# Reading the interface between a minibinder and a YpoC-like protein

The target, a YpoC-like domain-containing protein from Halalkalibacterium: MSVIVIPRPFQREPFFRSDETTVEPMKAPFEKIIQQVPFYFDLEGALAPWNERETYVPLLFSVWQKLLPTLEACYEDRDVQRAKGPMLLATAAFIDALFWTNEQPVERLIGVEEDANELAVKPVNIEERLAFLLAAPNKYHSFVQLRAMMDELRKMYAKSVALAKVKKR

The starting 84-residue binder: SDKEELEKFKEGLPEFKNEKELAEILRKAAELAEKLGIKELKFKAYKKVEGEVHEATIDMEEMLIRVRRLKKEEAEKVLKKFGQ

The two are predicted to dock like this:
């Protein structure tokens, strides 16, 4: 079993409580792990999926696509409580996709909005939009914002990858 | 019965000192869940760490262990049960 220490810069709700010390997922494939422990690979560090963004960022978009029907049903039914878990995972997947698109890990959650604002490839107004999302992650308007940012990021990711391949030729 | 054994296991405050003892707790939990044909098994186990008590919440269905540091009052209750 692989024990992950949760350092102080990551102890930010809704992802990790201030009293949380470690988390240990039992062995599972990449996609399952990111649905169990937000920011697992940023915390663990060994795999470093941001160094292979073409392999791993699409998997984060896939996690989003799998969560989307559940989230749509939750908000259609006005069941905010049922949306909490899926929104936590979807928000974490977005933040990972954002940073890994820029070929770097998430280094902290406290102050992540400021770090996101320094990224080269990012949705417009990312600092304000991410702060809005993190302040009330379960609200319908947060879901709408996340859905918009996911779509924007996916397009920017594809463009960034395509541009990088042209430059490397 | 196997159901009574499971309830005693969950109500016990299993203590582990290291990864080997934790693995043994997990193995016993998996054997009980298999005997009863259940998927949902969630329970707590405890570790003493340098004057603190850490509470592991073990979710066998989600295959996840989450650990938190207990507040002083909570830790004292657990230590009392371990003869501390």

The site centers on target residues D19 to M26, a mostly extended stretch that pairs with the binder's third strand through backbone hydrogen bonds. Nearby are target F15, F16 and R17 in a loop, and K32 and Q36 in a helix. All structures and binding outcomes here are computed rather than measured.

Each mutant is built from and compared with the incumbent, the best design so far. Replacements are always in the binder.

## 1. L22->K

Q: How would L22->K change the binder's engagement with the target?

A: It greatly weakens predicted engagement, and the mutant cannot be placed reliably. L22, in the second helix, has no steady target contact, so contacts do not explain this. A charge here may disturb the binder's own core.

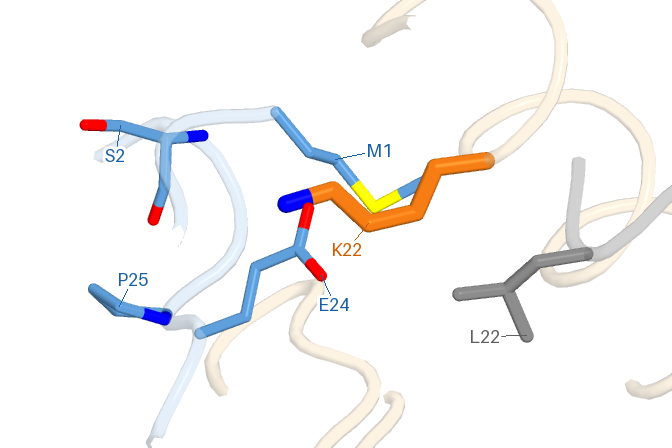
L22->K overlaid on the incumbent's pose near target E24 and P25, with the old side chain gray, the new one orange and target residues blue. Throughout, dashed lines are the polar contacts of just the one model drawn; the description keeps to bonds found in a majority of the models.

## 2. M63->E, L64->Q and R68->Y

Q: True or false: compared with the incumbent, M63->E, L64->Q and R68->Y change binding very little.

A: False; predicted binding deteriorates sharply, leaving the pose uncertain. All three lie in the third strand, where M63 rests against target M26, L64 covers target V23 and P25, and R68 forms a salt bridge with target D19. Hydrophobic surface and a charge pair go together, so no single replacement can be blamed.

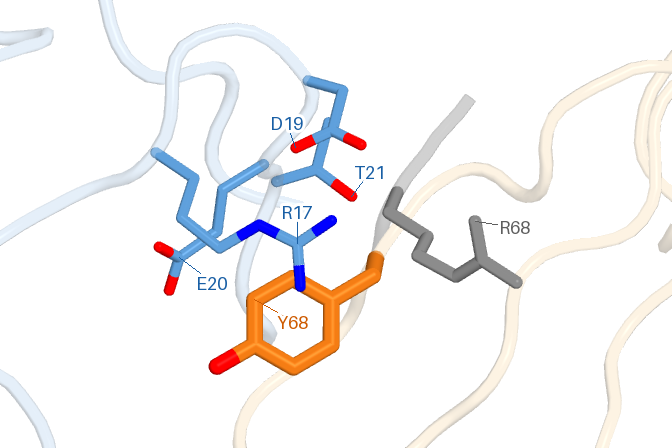
R68->Y with target R17, D19, E20 and T21.

## 3. L26->Y

Q: Please excuse the basic question, but what does L26->Y do to affinity for the target?

A: Raises it, by prediction, and the mutant becomes the incumbent. The leucine, in the second helix, makes no steady target contact, whereas the longer tyrosine reaches target M26. Aromatic rings generally suit methionine's polarizable side chain. Binder E19 also comes to touch target V3, and binder M63 gains a backbone hydrogen bond to target Q36.

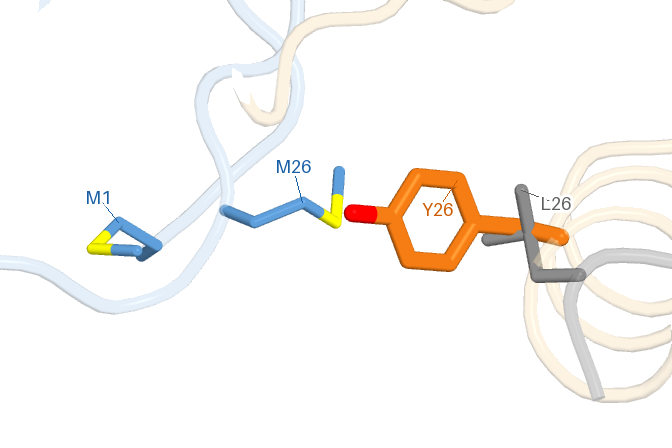
L26->Y with target M1 and M26.

## 4. I65->K

Q: Does I65->K undermine what the incumbent already does well?

A: Yes, it severely undermines predicted binding, and no dependable pose emerges. I65 pairs its backbone with target E24. Lysine could make the same bond, so the loss probably reflects the side chain: isoleucine is hydrophobic and favors strands.

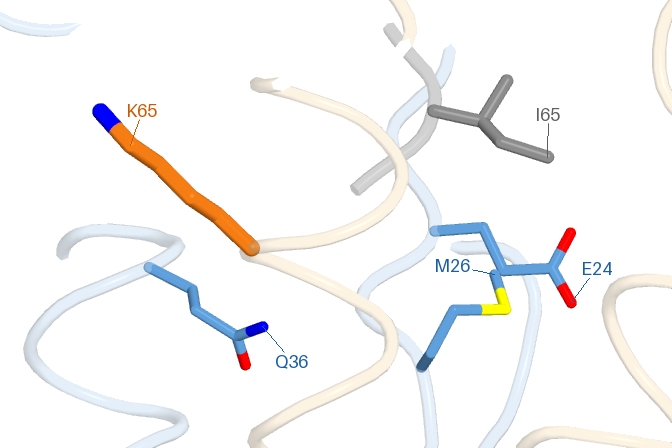
I65->K overlaid on the incumbent's pose, with target E24, M26 and Q36.

## 5. M63->Q

Q: How would M63->Q alter engagement with the target?

A: It weakens modelled engagement a great deal, and the placement becomes doubtful. M63 lies against target M26 and bonds through its backbone to that residue and target Q36. Glutamine is similar in length but polar, which may be costly in this incumbent.

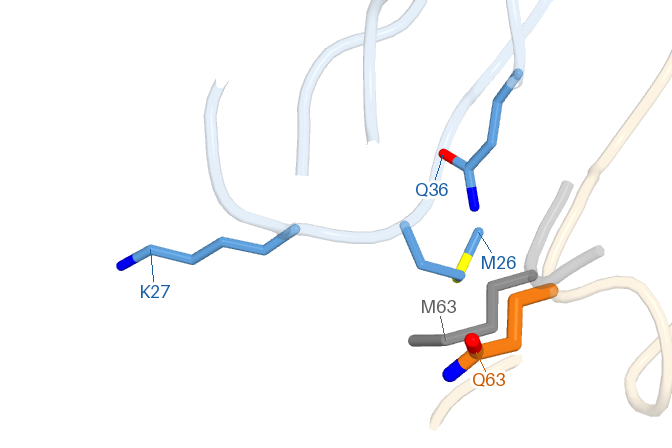
M63->Q with target M26, K27 and Q36.

## 6. L64->V

Q: True or false: L64->V changes binding very little.

A: False; predicted binding improves, and the valine is carried forward. Leucine touches target P25, while valine meets target Q36. Binder E62 gains a salt bridge with target K32 and a hydrogen bond to target Q35, and binder R66 settles against target V23. A smaller, strand-favoring side chain may let the partners sit closer.

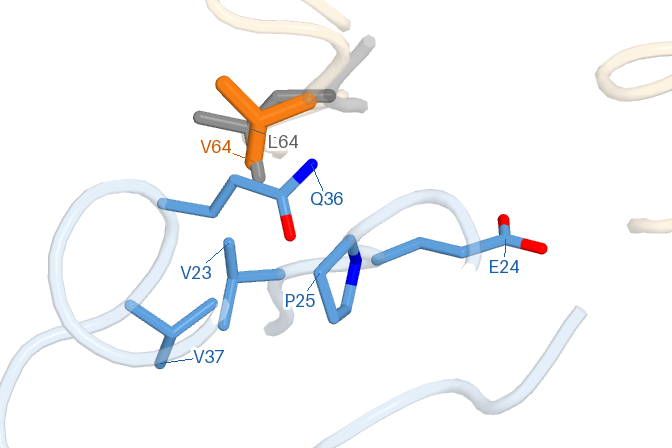
L64->V with target V23, P25, Q36 and V37.

## 7. R68->Q

Q: A basic question: what does R68->Q do to affinity?

A: Reduces it heavily in the prediction, with no trustworthy pose. R68 lies against target D19 and pairs with its charge, though it is also near the positive target R17. Neutral glutamine removes both attraction and repulsion, and the attraction appears to matter more.

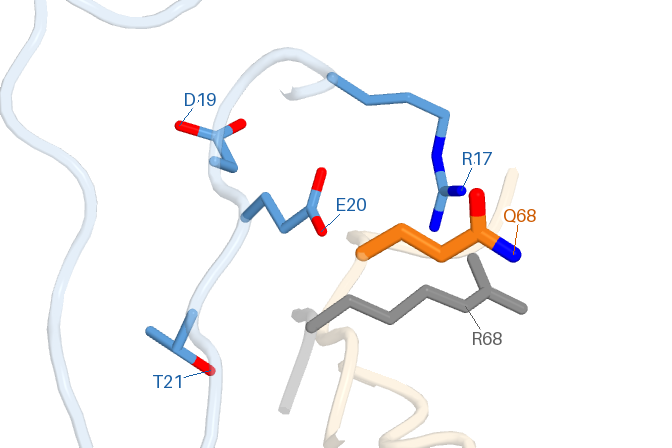
R68->Q with target R17, D19, E20 and T21.

## 8. I65->K

Q: With V64 now present, does I65->K undermine what the incumbent does well?

A: Yes, predicted binding falls steeply and the pose is unresolved. Here I65 touches target M26 as well as pairing with target E24. A charged side chain is probably a poor neighbor for that methionine.

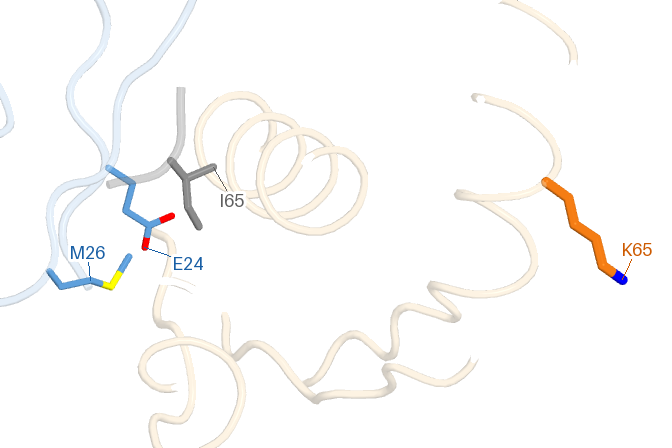
I65->K overlaid on the incumbent's pose, with target E24 and M26.

## 9. I65->N

Q: How would I65->N change engagement?

A: It markedly weakens computed engagement, and the mutant finds no convincing position. Asparagine is uncharged, so charge alone cannot explain this position's sensitivity. Polar and a poor strand former, it may support neither the contact with target M26 nor the pairing with target E24.

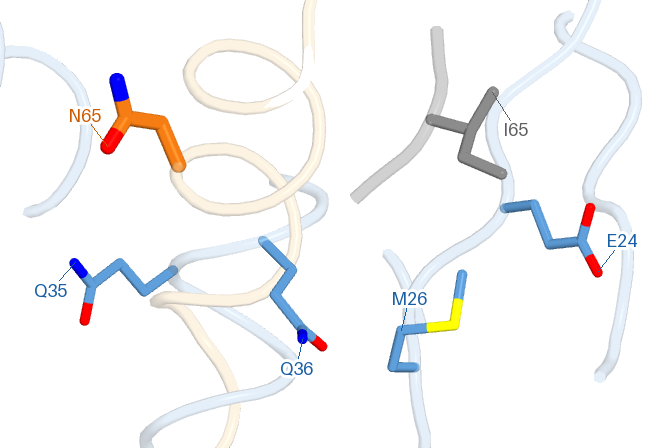
I65->N overlaid on the incumbent's pose, with target E24, M26 and Q36.

## 10. R69->K

Q: True or false: R69->K changes binding very little.

A: True; predicted binding is about the same, and the incumbent stays. Both residues pair with target D19 through the backbone, which this conservative swap preserves along with the positive charge.

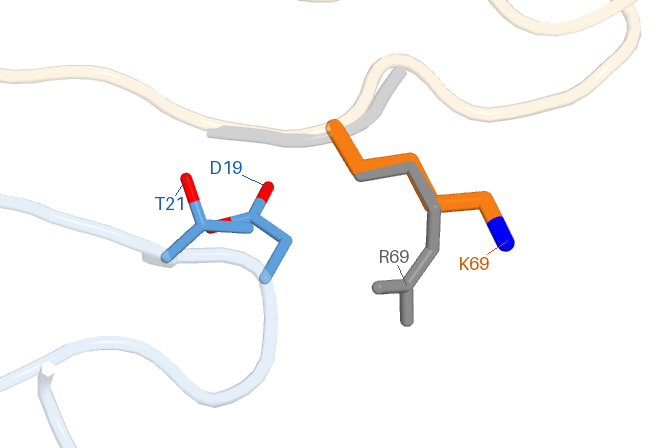
R69->K with target D19 and T21.

## 11. G12->N, M63->L and I65->L

Q: Forgive a simple question, but what do G12->N, M63->L and I65->L do to affinity?

A: They reduce expected affinity drastically, leaving no reliable pose. G12 sits in a loop without steady target contact, while M63 and I65 both touch target M26. The leucines remain hydrophobic, so shape may matter too, although the glycine replacement could also be responsible.

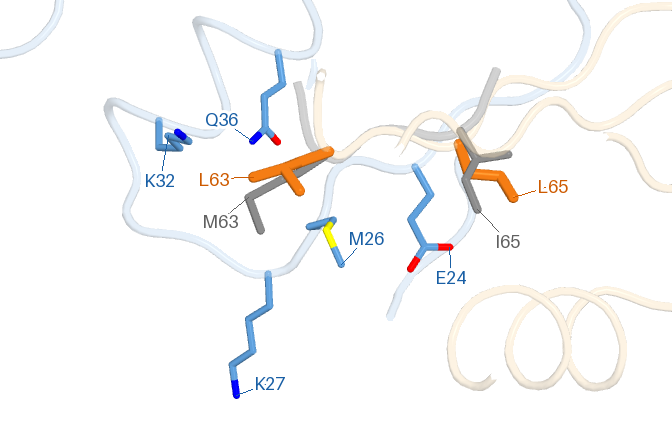
M63->L and I65->L with target E24, M26 and Q36.

## 12. E62->Y, M63->F and R69->V

Q: Do E62->Y, M63->F and R69->V undermine what the incumbent does well?

A: Yes, predicted binding is far poorer and the pose uncertain. Tyrosine cannot keep loop residue E62's salt bridge with target K32, and phenylalanine brings a rigid ring beside target M26. Valine alters the residue paired with target D19. Their effects cannot be separated.

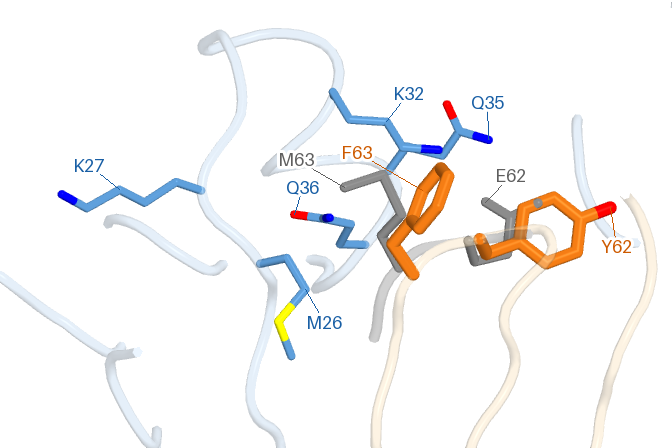
E62->Y and M63->F overlaid on the incumbent's pose, with target M26, K32, Q35 and Q36.

## 13. Y26->V, E61->Q and V67->L

Q: How would Y26->V, E61->Q and V67->L change engagement?

A: They greatly weaken predicted engagement, and no pose is dependable. Binder Y26 touches target M26, E61 only grazes target K32, and V67 pairs with target T21 and T22. Losing the ring's reach or valine's strand preference could each hurt, but neither is isolated.

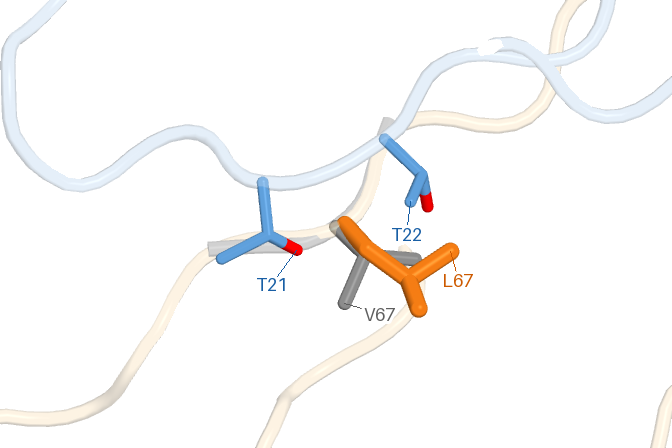
V67->L with target T21 and T22.

## 14. A33->V, E62->K and M63->Q

Q: True or false: A33->V, E62->K and M63->Q change binding very little.

A: False; predicted binding improves, and all three enter the incumbent. Position 33, in the second helix, has no steady target contact either way. K62 gives up the links to target K32 and Q35 but keeps its backbone bond to target Q36. Q63 retains methionine's contacts with target M26 and Q36.

Binder V64 picks up target P25. Binder R66 trades a hydrogen bond to the backbone of target Q36 for one to that of target F15, and leans on target F16. No single replacement earns the credit. M63->Q fares badly alone in mutant 5, so its effect seems to depend on the surrounding sequence.

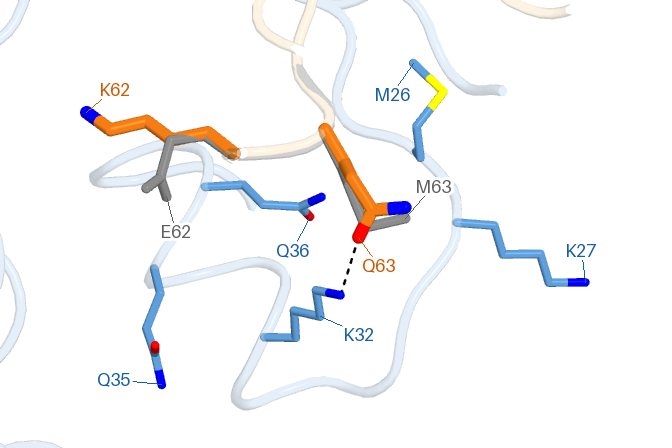
M63->Q and E62->K with target M26, K32, Q35 and Q36.

## 15. Q63->L, I65->E and R68->D

Q: Please excuse the basic question, but what do Q63->L, I65->E and R68->D do to affinity?

A: They cut predicted affinity sharply, and the binder cannot be placed with confidence. Q63 and I65 both touch target M26, and R68 pairs with target D19. The new acids would approach target E24, D19 and E20, making repulsion a plausible but unisolated cause.

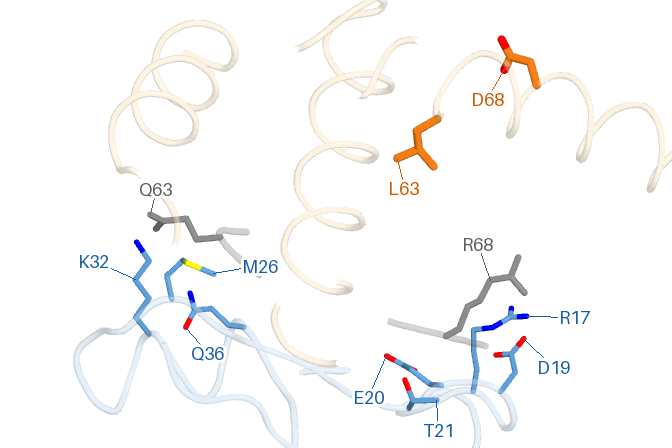
Q63->L and R68->D overlaid on the incumbent's pose, with target D19, E20, M26 and Q36.

## 16. I65->K

Q: With K62 and Q63 present, does I65->K undermine what the incumbent does well?

A: Yes, it badly undermines predicted binding. This time the lysine keeps the backbone pairing with target E24, rests against it and adds a salt bridge. However, its position loses contact with target M26, and binder R66 leaves target F16. The charge pair apparently cannot repay the lost packing.

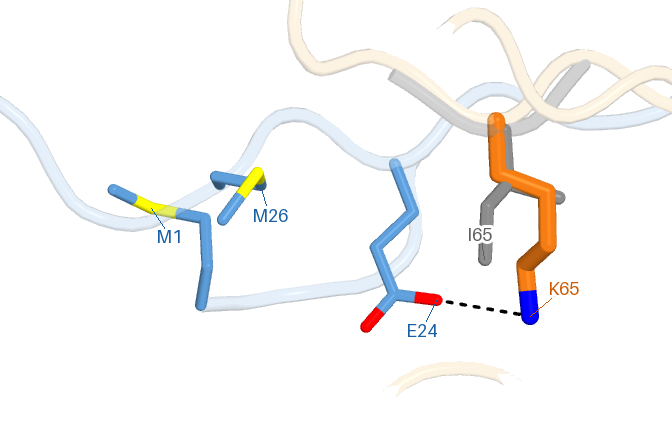
I65->K with target M1, E24 and M26.

## 17. K47->D

Q: How would K47->D change engagement?

A: It weakens predicted engagement by a wide margin. Neither residue at this first-strand position steadily touches the target, yet the interface shifts. Binder Y26, K62 and V64 lose target M26, Q36 and P25, respectively. Binder H54 and M60 instead meet target T21 and M26, and binder R66 bonds to the backbone of target Q36. The effect is presumably indirect, perhaps through reversed charge or aspartate's poor fit in strands.

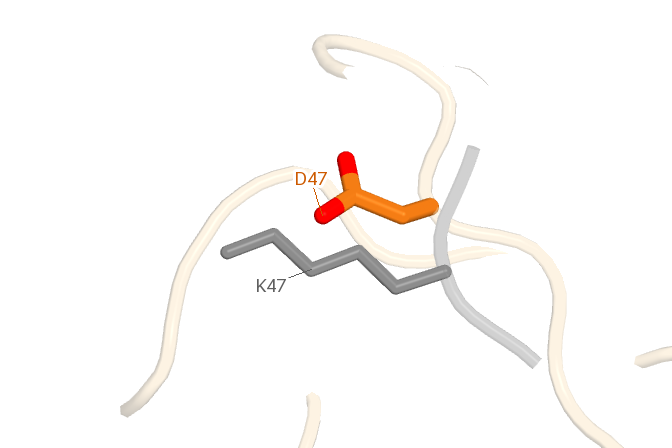
K47->D with the incumbent overlaid on the mutant's pose and no target residue close enough to draw.

## The resulting design

Mutant 14 is the best overall, carrying L26->Y, A33->V, E62->K, M63->Q and L64->V. It has a confidently modelled interface and is predicted to bind far better than the start.

Its sequence: SDKEELEKFKEGLPEFKNEKELAEIYRKAAELVEKLGIKELKFKAYKKVEGEVHEATIDMEKQVIRVRRLKKEEAEKVLKKFGQ

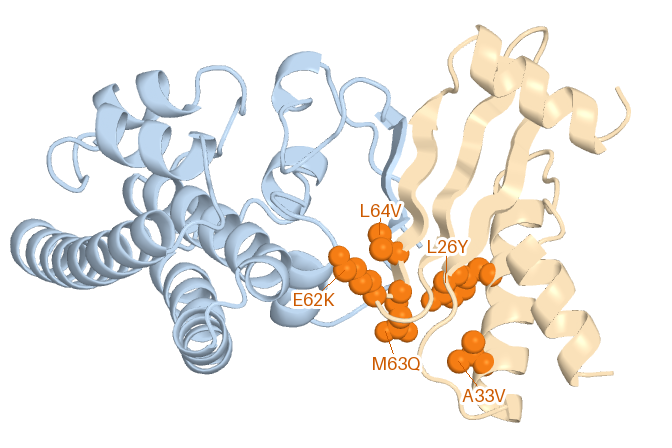
The whole final complex, with the target pale blue, the binder pale orange and side chains that differ from the start as orange spheres.

## What this target wants

The predictions favor a binder strand, positions 63 to 69, paired with target D19 to M26. Around target M26, they favor aromatic Y26 and hydrophobic, branched I65, with methionine or glutamine at 63 depending on context. Compact V64 suits target P25, and V67 holds the backbone pairing with target T21 and T22.

At the acidic end, the predictions favor R66 for target E20 and F16, and R68 for target D19, while position 69 accepts arginine or lysine. They disfavor polar or charged residues at 65, removing the charge at 68, and the replacements L22->K and K47->D, even though neither original residue steadily touches the target.